The target is the MoaB/Mog domain-containing protein from Thermocladium.

Target sequence: MFKPSHESPRVEPVFGILIISDSRFRQYLNEGNYGDESGSAAMELLHGVGRTYNPVLVPNNPDSIRGAIATLQSMGANVIITIGGTGVGKRDITVDVVGKLCDKRVDGFGEAFRRLSEAELGPHAFMSRACACVVGDSIIFCLPGSPGAVKLAINSLIKPVILHLLGELIR

Starting minibinder: DELEEEKEEIAKEVAKIYIKIFESALKKFADKLTPKEKERLQKMFDRFLKQAEEHVREKLEEK

Modelled complex:
């Protein structure tokens, strides 16, 4: 029997983009600018999907990452995309910081991202700790720093489901 | 009203966050930033804050 419409309510996406990089932060301090191919790619791909703030840059520092996330949430961002710090190096702390904030893990995102990444990276795909977490009223996607990884995640995973996912968060 | 109170809460949270980010940057990259580095950090925070102000203004206009 067909069930009446109990579809998730429509929630307007508001995207925050957080770039996490000691080297780009140092470059900005030294030069007044930094290279941001990945943040620019995210902006272009999210155009028309929802309001998207210009990327914010912080160093690989727990307080800076937490502070930027809290600020983006206070600005109304219900989708936060972090770029960088998802590897296994000592300075790759994004996933660990976000993990401590995490109310609910969305393990399927990381699994799907790594599966799709195998086409380009082969077995090296498992070295990425890319993930997704519900934090308060927001979903946070933690992505690797490369423009290719950002494009893959946004086009193949985030954009197709984000409206439904946001509706589920407030149900 | 609730809109003015919400706007004030956002401003307070942003101020707390900028203070924490600035302190962390000082500890991680050196005990001291040069005057030029401080200026650049301030400009980055000012651009970030301006986006927050624009968002709040747009929400007020919708109501």
């Amino acid at each position: 029997m067909f069930k009446p419409s109990h579809e998730s309510p429509r929630v307007e996406p508001v995207f925050g983009i957080l770039i996490i990089s000691d080297s780009r932060f140092r470059q900005y301090l030294n030069e007044g600018n930094y290279g941001d191919e990945s943040g620019s790619a995210a902006m272009e791909l999210l155009h028309g999907v929802g309001r998207t703030y210009n990327p914010v840059l912080v160093p690989n520092n727990p307080d800076s990452i937490r502070g930027a996330i809290a600020t983006l949430q206070s600005m109304g961002a219900n989708v936060i995309i972090t770029i960088g710090g998802t590897g296994v190096g000592k300075r790759d702390i994004t996933v660990d910081v976000v993990g401590k904030l995490c109310d609910k893990r969305v393990d399927g995102f990381g699994e799907a991202f790594r599966r799709l990444s195998e086409a380009e990276l082969g077995p090296h795909a498992f070295m990425s700790r890319a993930c997704a977490c519900v934090v308060g009223d927001s979903i946070i996607f933690c992505l690797p720093g490369s423009p290719g990884a950002v494009k893959l995640a946004i086009n193949s995973l985030i954009k197709p489901v984000i409206l439904h996912l946001l509706g589920e968060l407030i149900r | 009203d609730e809109l003015e109170e919400e706007k004030e809460e956002i401003a307070k949270e942003v101020a707390k966050i900028y203070i924490k980010i600035f302190e962390s940057a000082l500890k991680k990259f050196a005990d001291k930033l040069t005057p030029k580095e401080k200026e650049r950090l301030q400009k980055m925070f000012d651009r970030f804050l301006k986006q927050a102000e624009e968002h709040v203004r747009e929400k007020l206009e919708e109501k």

Every structure here is predicted, and every verdict on binding comes from scoring those models, not from measurement.

## Candidate 1: positions 37, 40 and 51

The binder takes three swaps: Glu37 to Arg, Arg40 to Gln and Gln51 to Leu. Predicted affinity decreases relative to the incumbent, the best design so far, here the starting one. The original second helix meets target Leu29 through Glu37, and hydrogen-bonds to the target backbone at Leu29 and Asn30 through Arg40 and at Asn54 through Gln51. The candidate has no reliable placement, so the swaps cannot be judged separately.

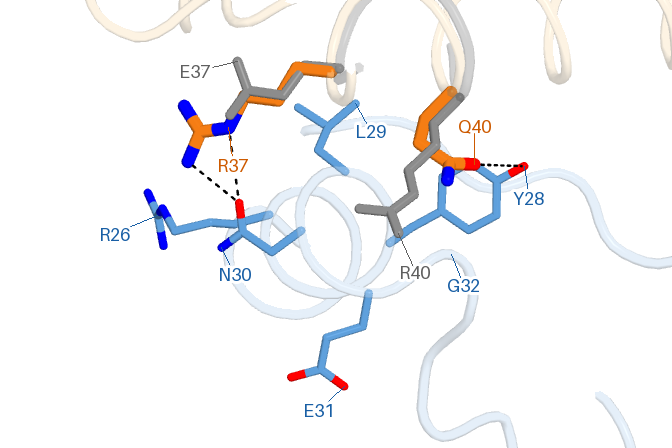
Binder Arg40 to Gln and Glu37 to Arg beside target Tyr28 through Gly32, with old side chains gray, new ones orange and target residues blue. The close-ups each come from a single predicted structure, whose polar contacts are dashed; the text follows the consensus of the predictions, so the two can differ.

## Candidate 2: positions 25, 44 and 58

Ala25 to Tyr, Met44 to Gly and Glu58 to Asn give a predicted loss. In the incumbent, binder Ala25 touches target Phe25, Met44 lies against target Phe25, Tyr28 and Leu57, and Glu58 forms a salt bridge with target Arg51. The candidate cannot be placed with confidence. Added bulk, a helix-weakening glycine and the missing charge could each contribute.

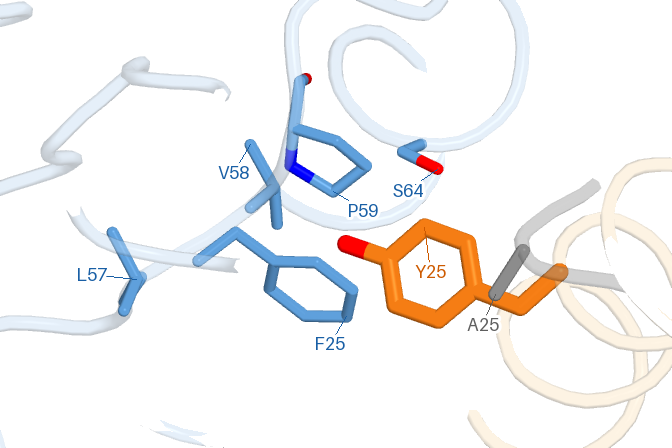
Binder Ala25 to Tyr near target Phe25, Val58 and Pro59.

## Candidate 3: positions 29 and 40

With Phe29 to Met and Arg40 to Asn, predicted affinity increases sharply, and both swaps carry forward. Met29, on the first helix, keeps the contacts with target Phe25 and Pro59. The shorter Asn40 retains hydrogen bonds with target Tyr28 and Leu29 but gives up Asn30 and Glu31. The binder shifts, bringing its Tyr18 to target Thr71 and Ser74 and its Phe22 to target Val56. This reseating may explain the gain, though neither swap is isolated.

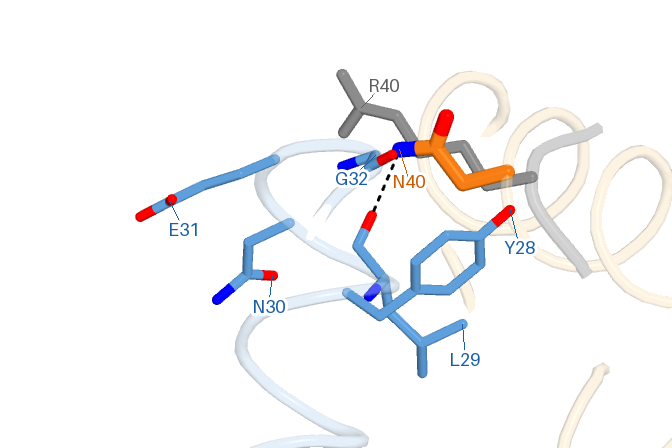
Binder Arg40 to Asn beside target Tyr28, Leu29 and Gly32.

## Candidate 4: positions 19, 40 and 58

Ile19 to Asn, Asn40 to Leu and Glu58 to Asp make a candidate far inferior by the score. Position 19 loses its light touch on target Thr71. Leu40 packs where asparagine did, but its nonpolar side chain cannot hydrogen-bond to the backbone of target Leu29. Asp58 preserves the salt bridge, making it the least obvious cause. The binder also moves, and its Tyr18 leaves target Thr71 and Ser74.

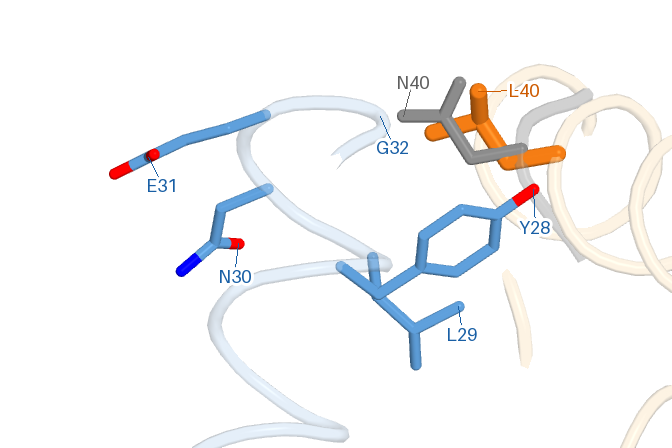
Binder Asn40 to Leu beside target Tyr28, Leu29 and Gly32.

## Candidate 5: position 51

Gln51 to Leu, on its own, brings a large predicted loss. Binder Gln51 rests on target Tyr53 and Asn54 and hydrogen-bonds to the Asn54 backbone. With leucine, no dependable binding mode emerges. The two side chains are similar in size, so the missing polar tip is the likely cause.

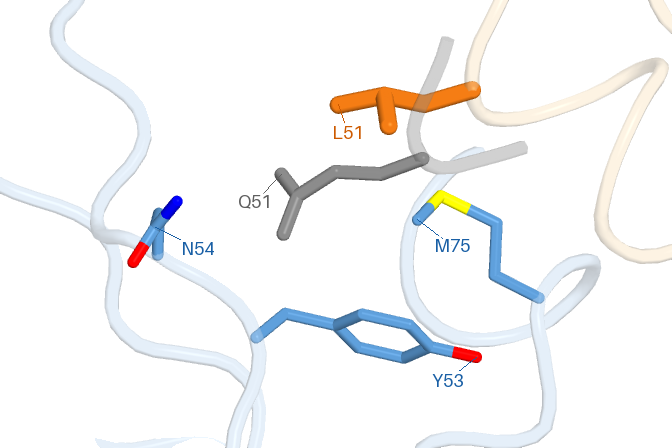
Binder Gln51 to Leu near target Tyr53, Asn54 and Met75.

## Candidate 6: positions 21, 22 and 58

After Ile21 to Thr, Phe22 to Asn and Glu58 to Ala, predicted affinity decreases steeply. Binder Ile21 only grazes target Gly67, whereas Phe22 covers a nonpolar patch made of target Val56, Val58, Gly67 and Ala68. Asparagine is small and polar for that patch, and Ala58 cannot pair with target Arg51. Either could explain why the candidate's placement is uncertain.

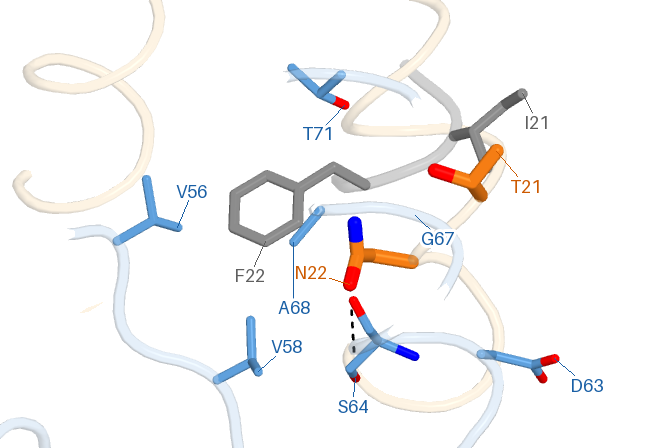
Binder Phe22 to Asn and Ile21 to Thr near target Val56, Val58, Gly67 and Ala68.

## Candidate 7: positions 25, 36 and 43

Ala25 to Glu, Lys36 to Trp and Lys43 to Phe produce a large predicted loss. The incumbent's Ala25 sits against target Asp63, where a glutamate would probably be repelled. The lysines only brush target Tyr28, Leu29 and Asn30, and their replacements add aromatic bulk at that edge. No trustworthy complex is available to test either explanation.

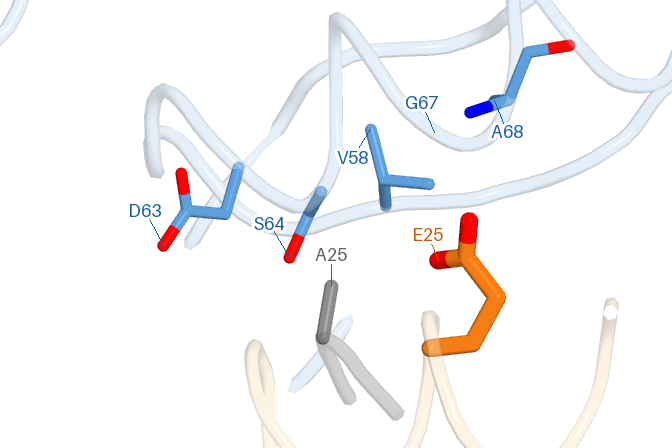
Binder Ala25 to Glu near target Asp63 and Ser64, with the variant overlaid on the earlier design's pose.

## Candidate 8: positions 18, 48 and 55

Tyr18 to Phe, Phe48 to Val and His55 to Tyr are together superior by the score, and all carry forward. Phe18 keeps its backbone hydrogen bond to target Thr71 and its packing on Ser74, so the hydroxyl seems dispensable. Val48 only skims target Val56, Thr71 and Met75, where phenylalanine packed closely. Tyr55 drops a hydrogen bond to the target Met75 backbone but lies across Met75 and Gly76. These mixed changes do not single out a cause.

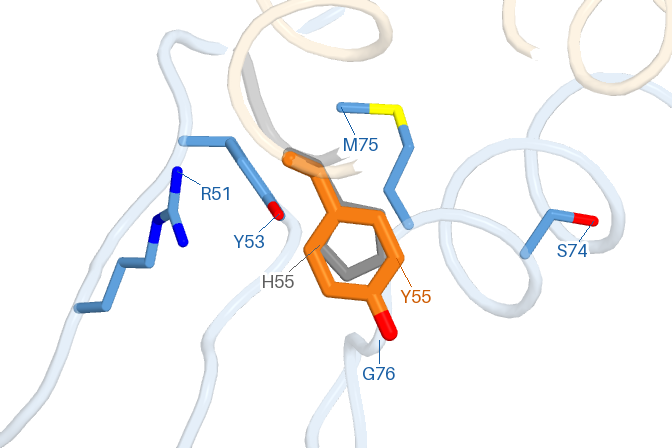
Binder His55 to Tyr near target Tyr53, Met75 and Gly76.

## Candidate 9: positions 22, 33 and 37

Predicted affinity decreases greatly with Phe22 to Leu, Leu33 to Tyr and Glu37 to Ser. Leu22 touches target Phe25 and Val58 but no longer Val56, Gly67 or Ala68. Tyr33, in the binder's loop, loses target Leu29, while Ser37 keeps it. Binder Phe18 moves from target Thr71 and Ser74 to Val56 and Ala68, perhaps filling space vacated by the Phe22 ring.

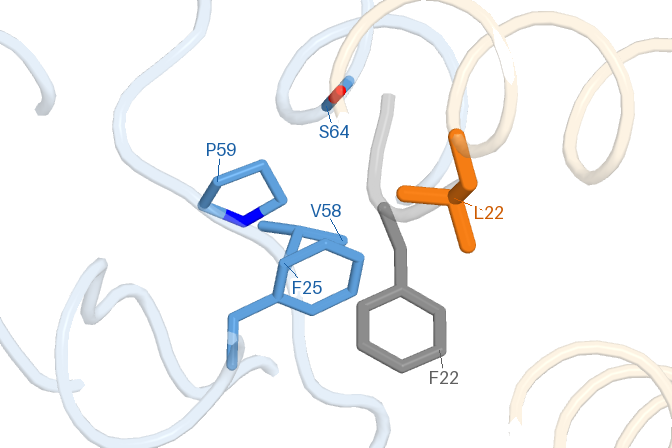
Binder Phe22 to Leu near target Phe25 and Val58, with the old binder overlaid on the new pose.

## Candidate 10: position 51

The single swap Gln51 to Glu yields a predicted gain and joins the incumbent. Glutamate keeps the packing on target Tyr53 and Asn54 and the hydrogen bond to the Asn54 backbone, and adds one to the Asn54 side chain. Given the result with leucine, this site appears to reward a side chain that accepts hydrogen bonds, which a carboxylate does through both oxygens.

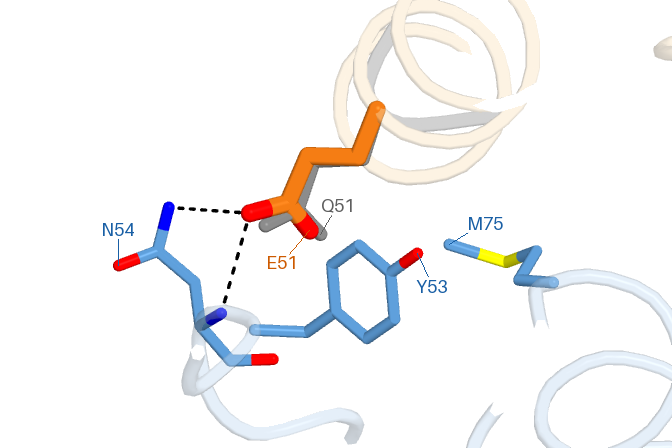
Binder Gln51 to Glu near target Tyr53, Asn54 and Met75.

## Candidate 11: positions 28, 37 and 44

Lys28 to Phe, Glu37 to Lys and Met44 to Gln leave the candidate inferior by the score. Phe28 trades a faint contact with target Asp63 for packing on Asp22, and Lys37 stays on target Leu29. Gln44 keeps target Tyr28 and adds a hydrogen bond to the Leu57 backbone. However, the binder shifts, taking Phe18 off target Thr71 and Ser74 and Phe22 off Val56, which may outweigh the new contacts.

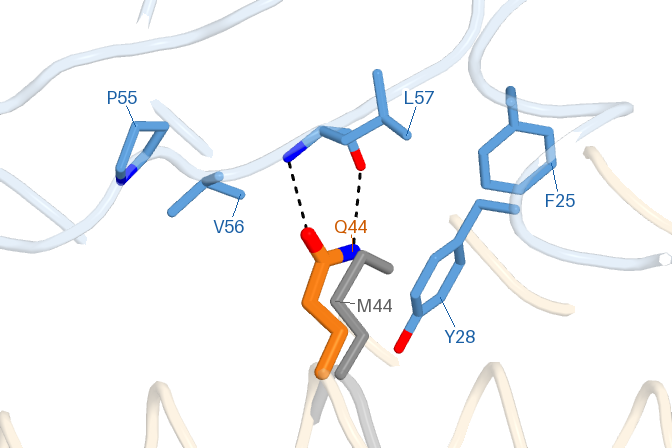
Binder Met44 to Gln near target Phe25, Tyr28 and Leu57.

## Candidate 12: positions 26 and 31

Leu26 to Ala with Asp31 to Glu causes a large predicted loss. Binder Leu26 packs against target Phe25 and Pro59, and alanine no longer holds that contact. Loop position 31 has no lasting target contact in either form, so the lost leucine is the likelier cause. The binder moves, and its Phe18 and Phe22 both lose contacts.

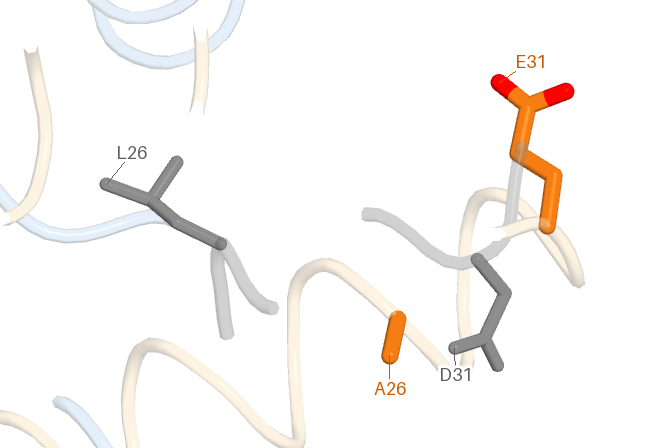
Binder Leu26 to Ala and Asp31 to Glu, with the old binder overlaid on the new pose and no target residue near enough to draw.

## Candidate 13: positions 40 and 54

Asn40 to Tyr and Glu54 to Gln prove far inferior by the score. Binder Asn40 nestles against target Tyr28, Leu29 and Gly32, hydrogen-bonding to the backbone there, while Glu54 hardly reaches target Arg51. The candidate finds no convincing position. A rigid ring plausibly disrupts the close fit at position 40, though the lost charge may also matter.

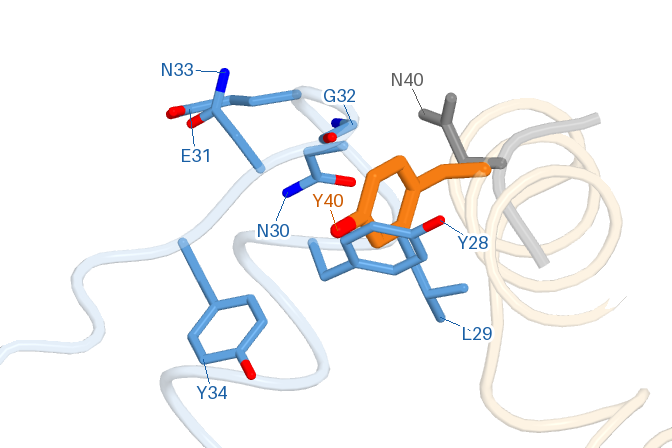
Binder Asn40 to Tyr beside target Tyr28 through Tyr34, with the variant overlaid on the earlier design's pose.

## Candidate 14: position 11

Ala11 to Leu decreases predicted affinity. Neither side chain holds a contact with the target, so the effect seems indirect. Binder Phe18 and Leu26 gain contacts, while Leu33 leaves target Leu29 and Asn40 loses its hydrogen bond to the target Tyr28 backbone. The contacts offer no clear explanation.

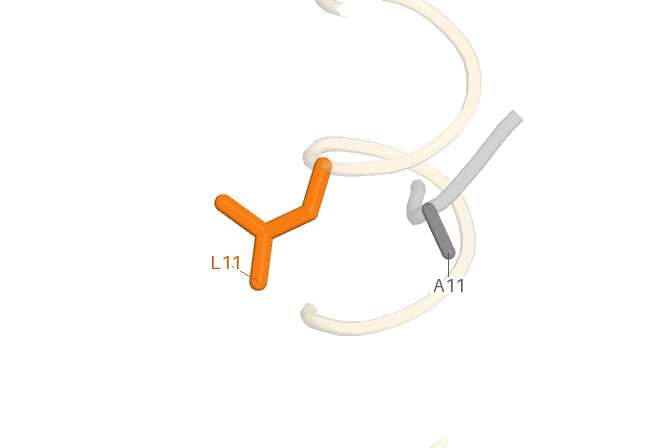
Binder Ala11 to Leu, with the old binder overlaid on the new pose and no target residue within drawing range.

## Candidate 15: positions 37, 51 and 52

A large predicted loss follows Glu37 to Pro, Glu51 to Met and Ala52 to Arg. Pro37 loses target Leu29 and may distort the second helix. Met51 packs on target Tyr53, Asn54 and Met75 but forfeits the hydrogen bonds to Asn54, consistent with a need for polarity there. Arg52 touches target Met75 just as alanine does.

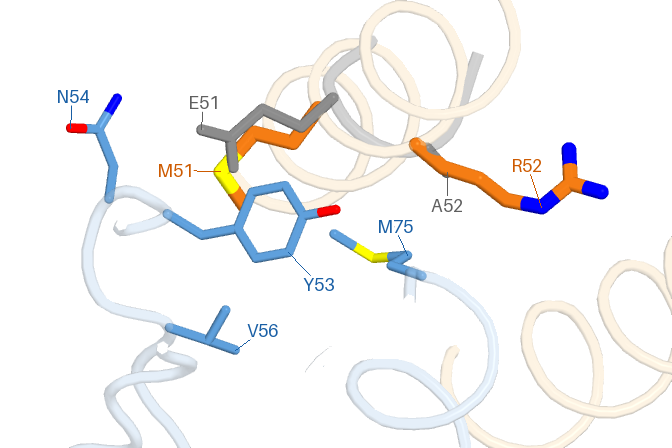
Binder Glu51 to Met and Ala52 to Arg near target Tyr53, Asn54 and Met75.

## Candidate 16: positions 25 and 37

With Ala25 to Gly and Glu37 to Ile, predicted affinity decreases markedly. Gly25 leaves target Asp63 and only grazes target Phe25, Leu29 and Pro59, while Ile37 still meets Leu29. Glycine may loosen the first helix, which repositions: binder Ile17 and Ile21 gain contacts as Phe18 loses target Thr71 and Ser74 and Phe22 loses Val56.

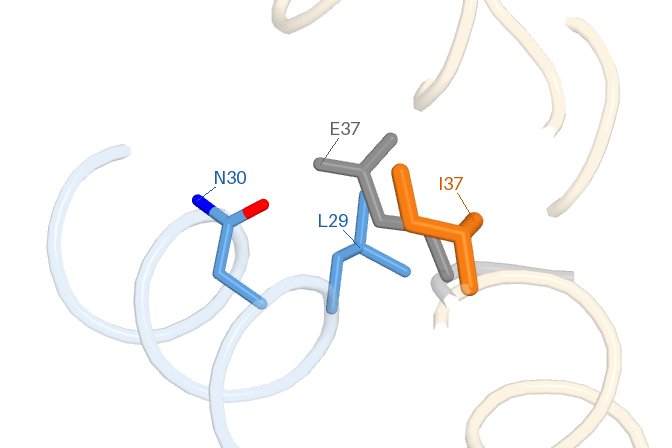
Binder Glu37 to Ile beside target Leu29 and Asn30.

## Candidate 17: positions 41, 51 and 54

Leu41 to Phe, Glu51 to Lys and Glu54 to Pro are far inferior by the score. Binder Leu41 fits against target Phe25 and Leu29, where a ring may be too large. Lys51 cannot accept glutamate's hydrogen bonds from target Asn54, and Pro54 puts a helix breaker near target Arg51. The modelled complex is too uncertain to separate these possibilities.

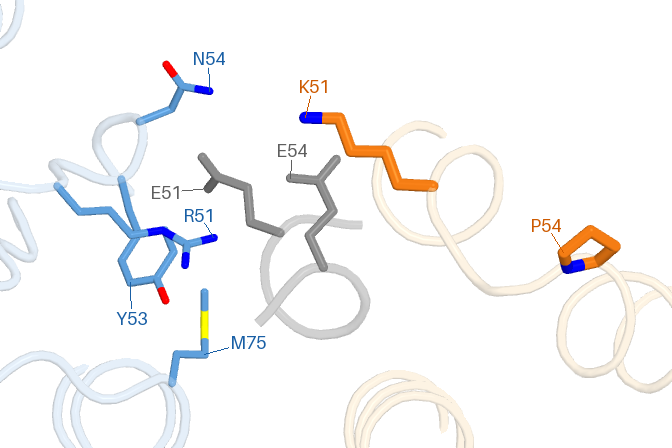
Binder Glu51 to Lys and Glu54 to Pro near target Arg51, Tyr53 and Asn54, with the variant overlaid on the earlier design's pose.

## Candidate 18: positions 21, 22 and 55

Ile21 to Tyr, Phe22 to Thr and Tyr55 to Phe bring a steep predicted loss. Tyr21 spreads over target Asp63, Ser64 and Gly67, and Phe55 adds target Tyr53 to Met75 and Gly76. Thr22, however, abandons the nonpolar patch, and binder Phe18, Ala25 and Leu26 also shed contacts. Removal of the Phe22 ring is the likeliest cause.

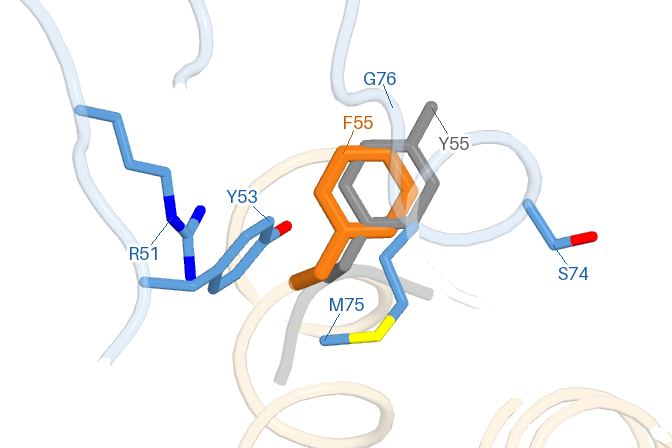
Binder Tyr55 to Phe near target Tyr53, Met75 and Gly76.

## Candidate 19: positions 8, 31 and 48

Glu8 to Leu, Asp31 to Glu and Val48 to Met increase predicted affinity, and all are kept. Positions 8 and 31 have no stable target contact before or after. Met48 packs on target Val56, which valine only skims, making it a plausible but unisolated contributor. Binder Ala15 gains target Ser74 and Met75 and Phe18 gains Ala70, although Ala25 loses Asp63 and Asn40 loosens from Tyr28.

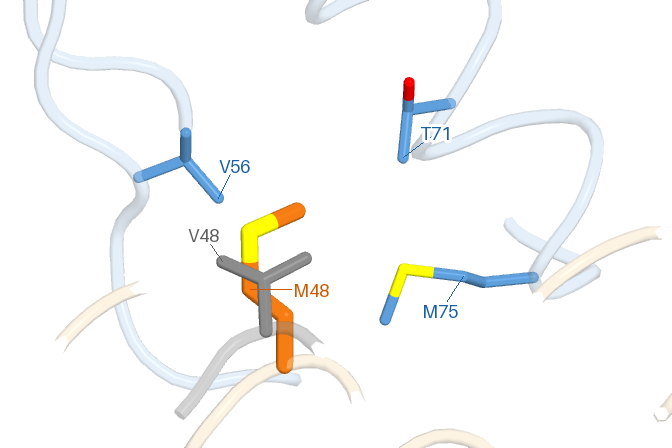
Binder Val48 to Met near target Val56, Thr71 and Met75.

## The resulting design

Candidate 19 is the best overall, far superior to the start by the score, with a confidently predicted interface. Its binder carries Leu8, Phe18, Met29, Glu31, Asn40, Met48, Glu51 and Tyr55 in place of the original residues.

Final sequence: DELEEEKLEIAKEVAKIFIKIFESALKKMAEKLTPKEKENLQKMFDRMLKEAEEYVREKLEEK

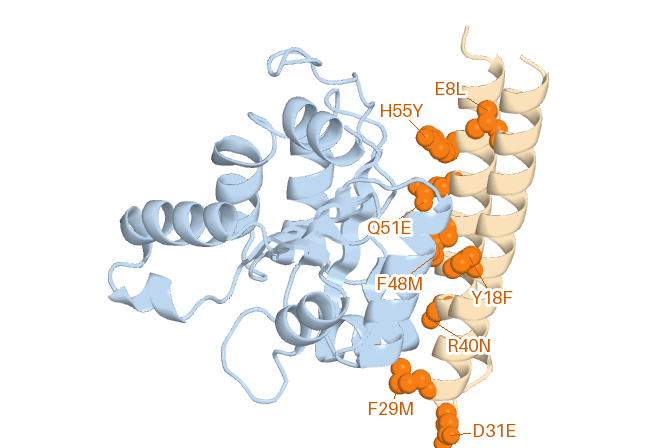
The whole final complex, with the target pale blue, the binder pale orange and side chains that differ from the start as orange spheres.

## What the predictions favor

On the binder's first helix, the predictions favor Phe18 against target Ala70, Thr71 and Ser74, Phe22 over target Val56, Val58, Gly67 and Ala68, and Leu26 on target Phe25 and Pro59. Every replacement of Phe22 accompanies a large predicted loss, though always alongside other swaps. Nonpolar Leu33, Leu41, Met44 and Met48 extend the packing across target Phe25, Tyr28, Leu29 and Val56.

On the second helix, they favor polar side chains where the target offers its backbone: a compact asparagine at 40 for target Leu29, and glutamate at 51 for target Asn54. Position 51 has the firmest evidence, with single swaps placing glutamate above glutamine and leucine far below. Further along, binder Tyr55 packs on target Tyr53, while Glu58 and Lys59 pair with target Arg51 and Glu12.

The predictions argue against nonpolar or bulky aromatic residues at 40, nonpolar or positive ones at 51, smaller ones at 22 and 26, and glycine or proline in the helices. Ala25 is best left alone on present evidence. New contacts that come with pulling binder Phe18 off target Thr71 and Ser74 repeatedly accompany a predicted loss.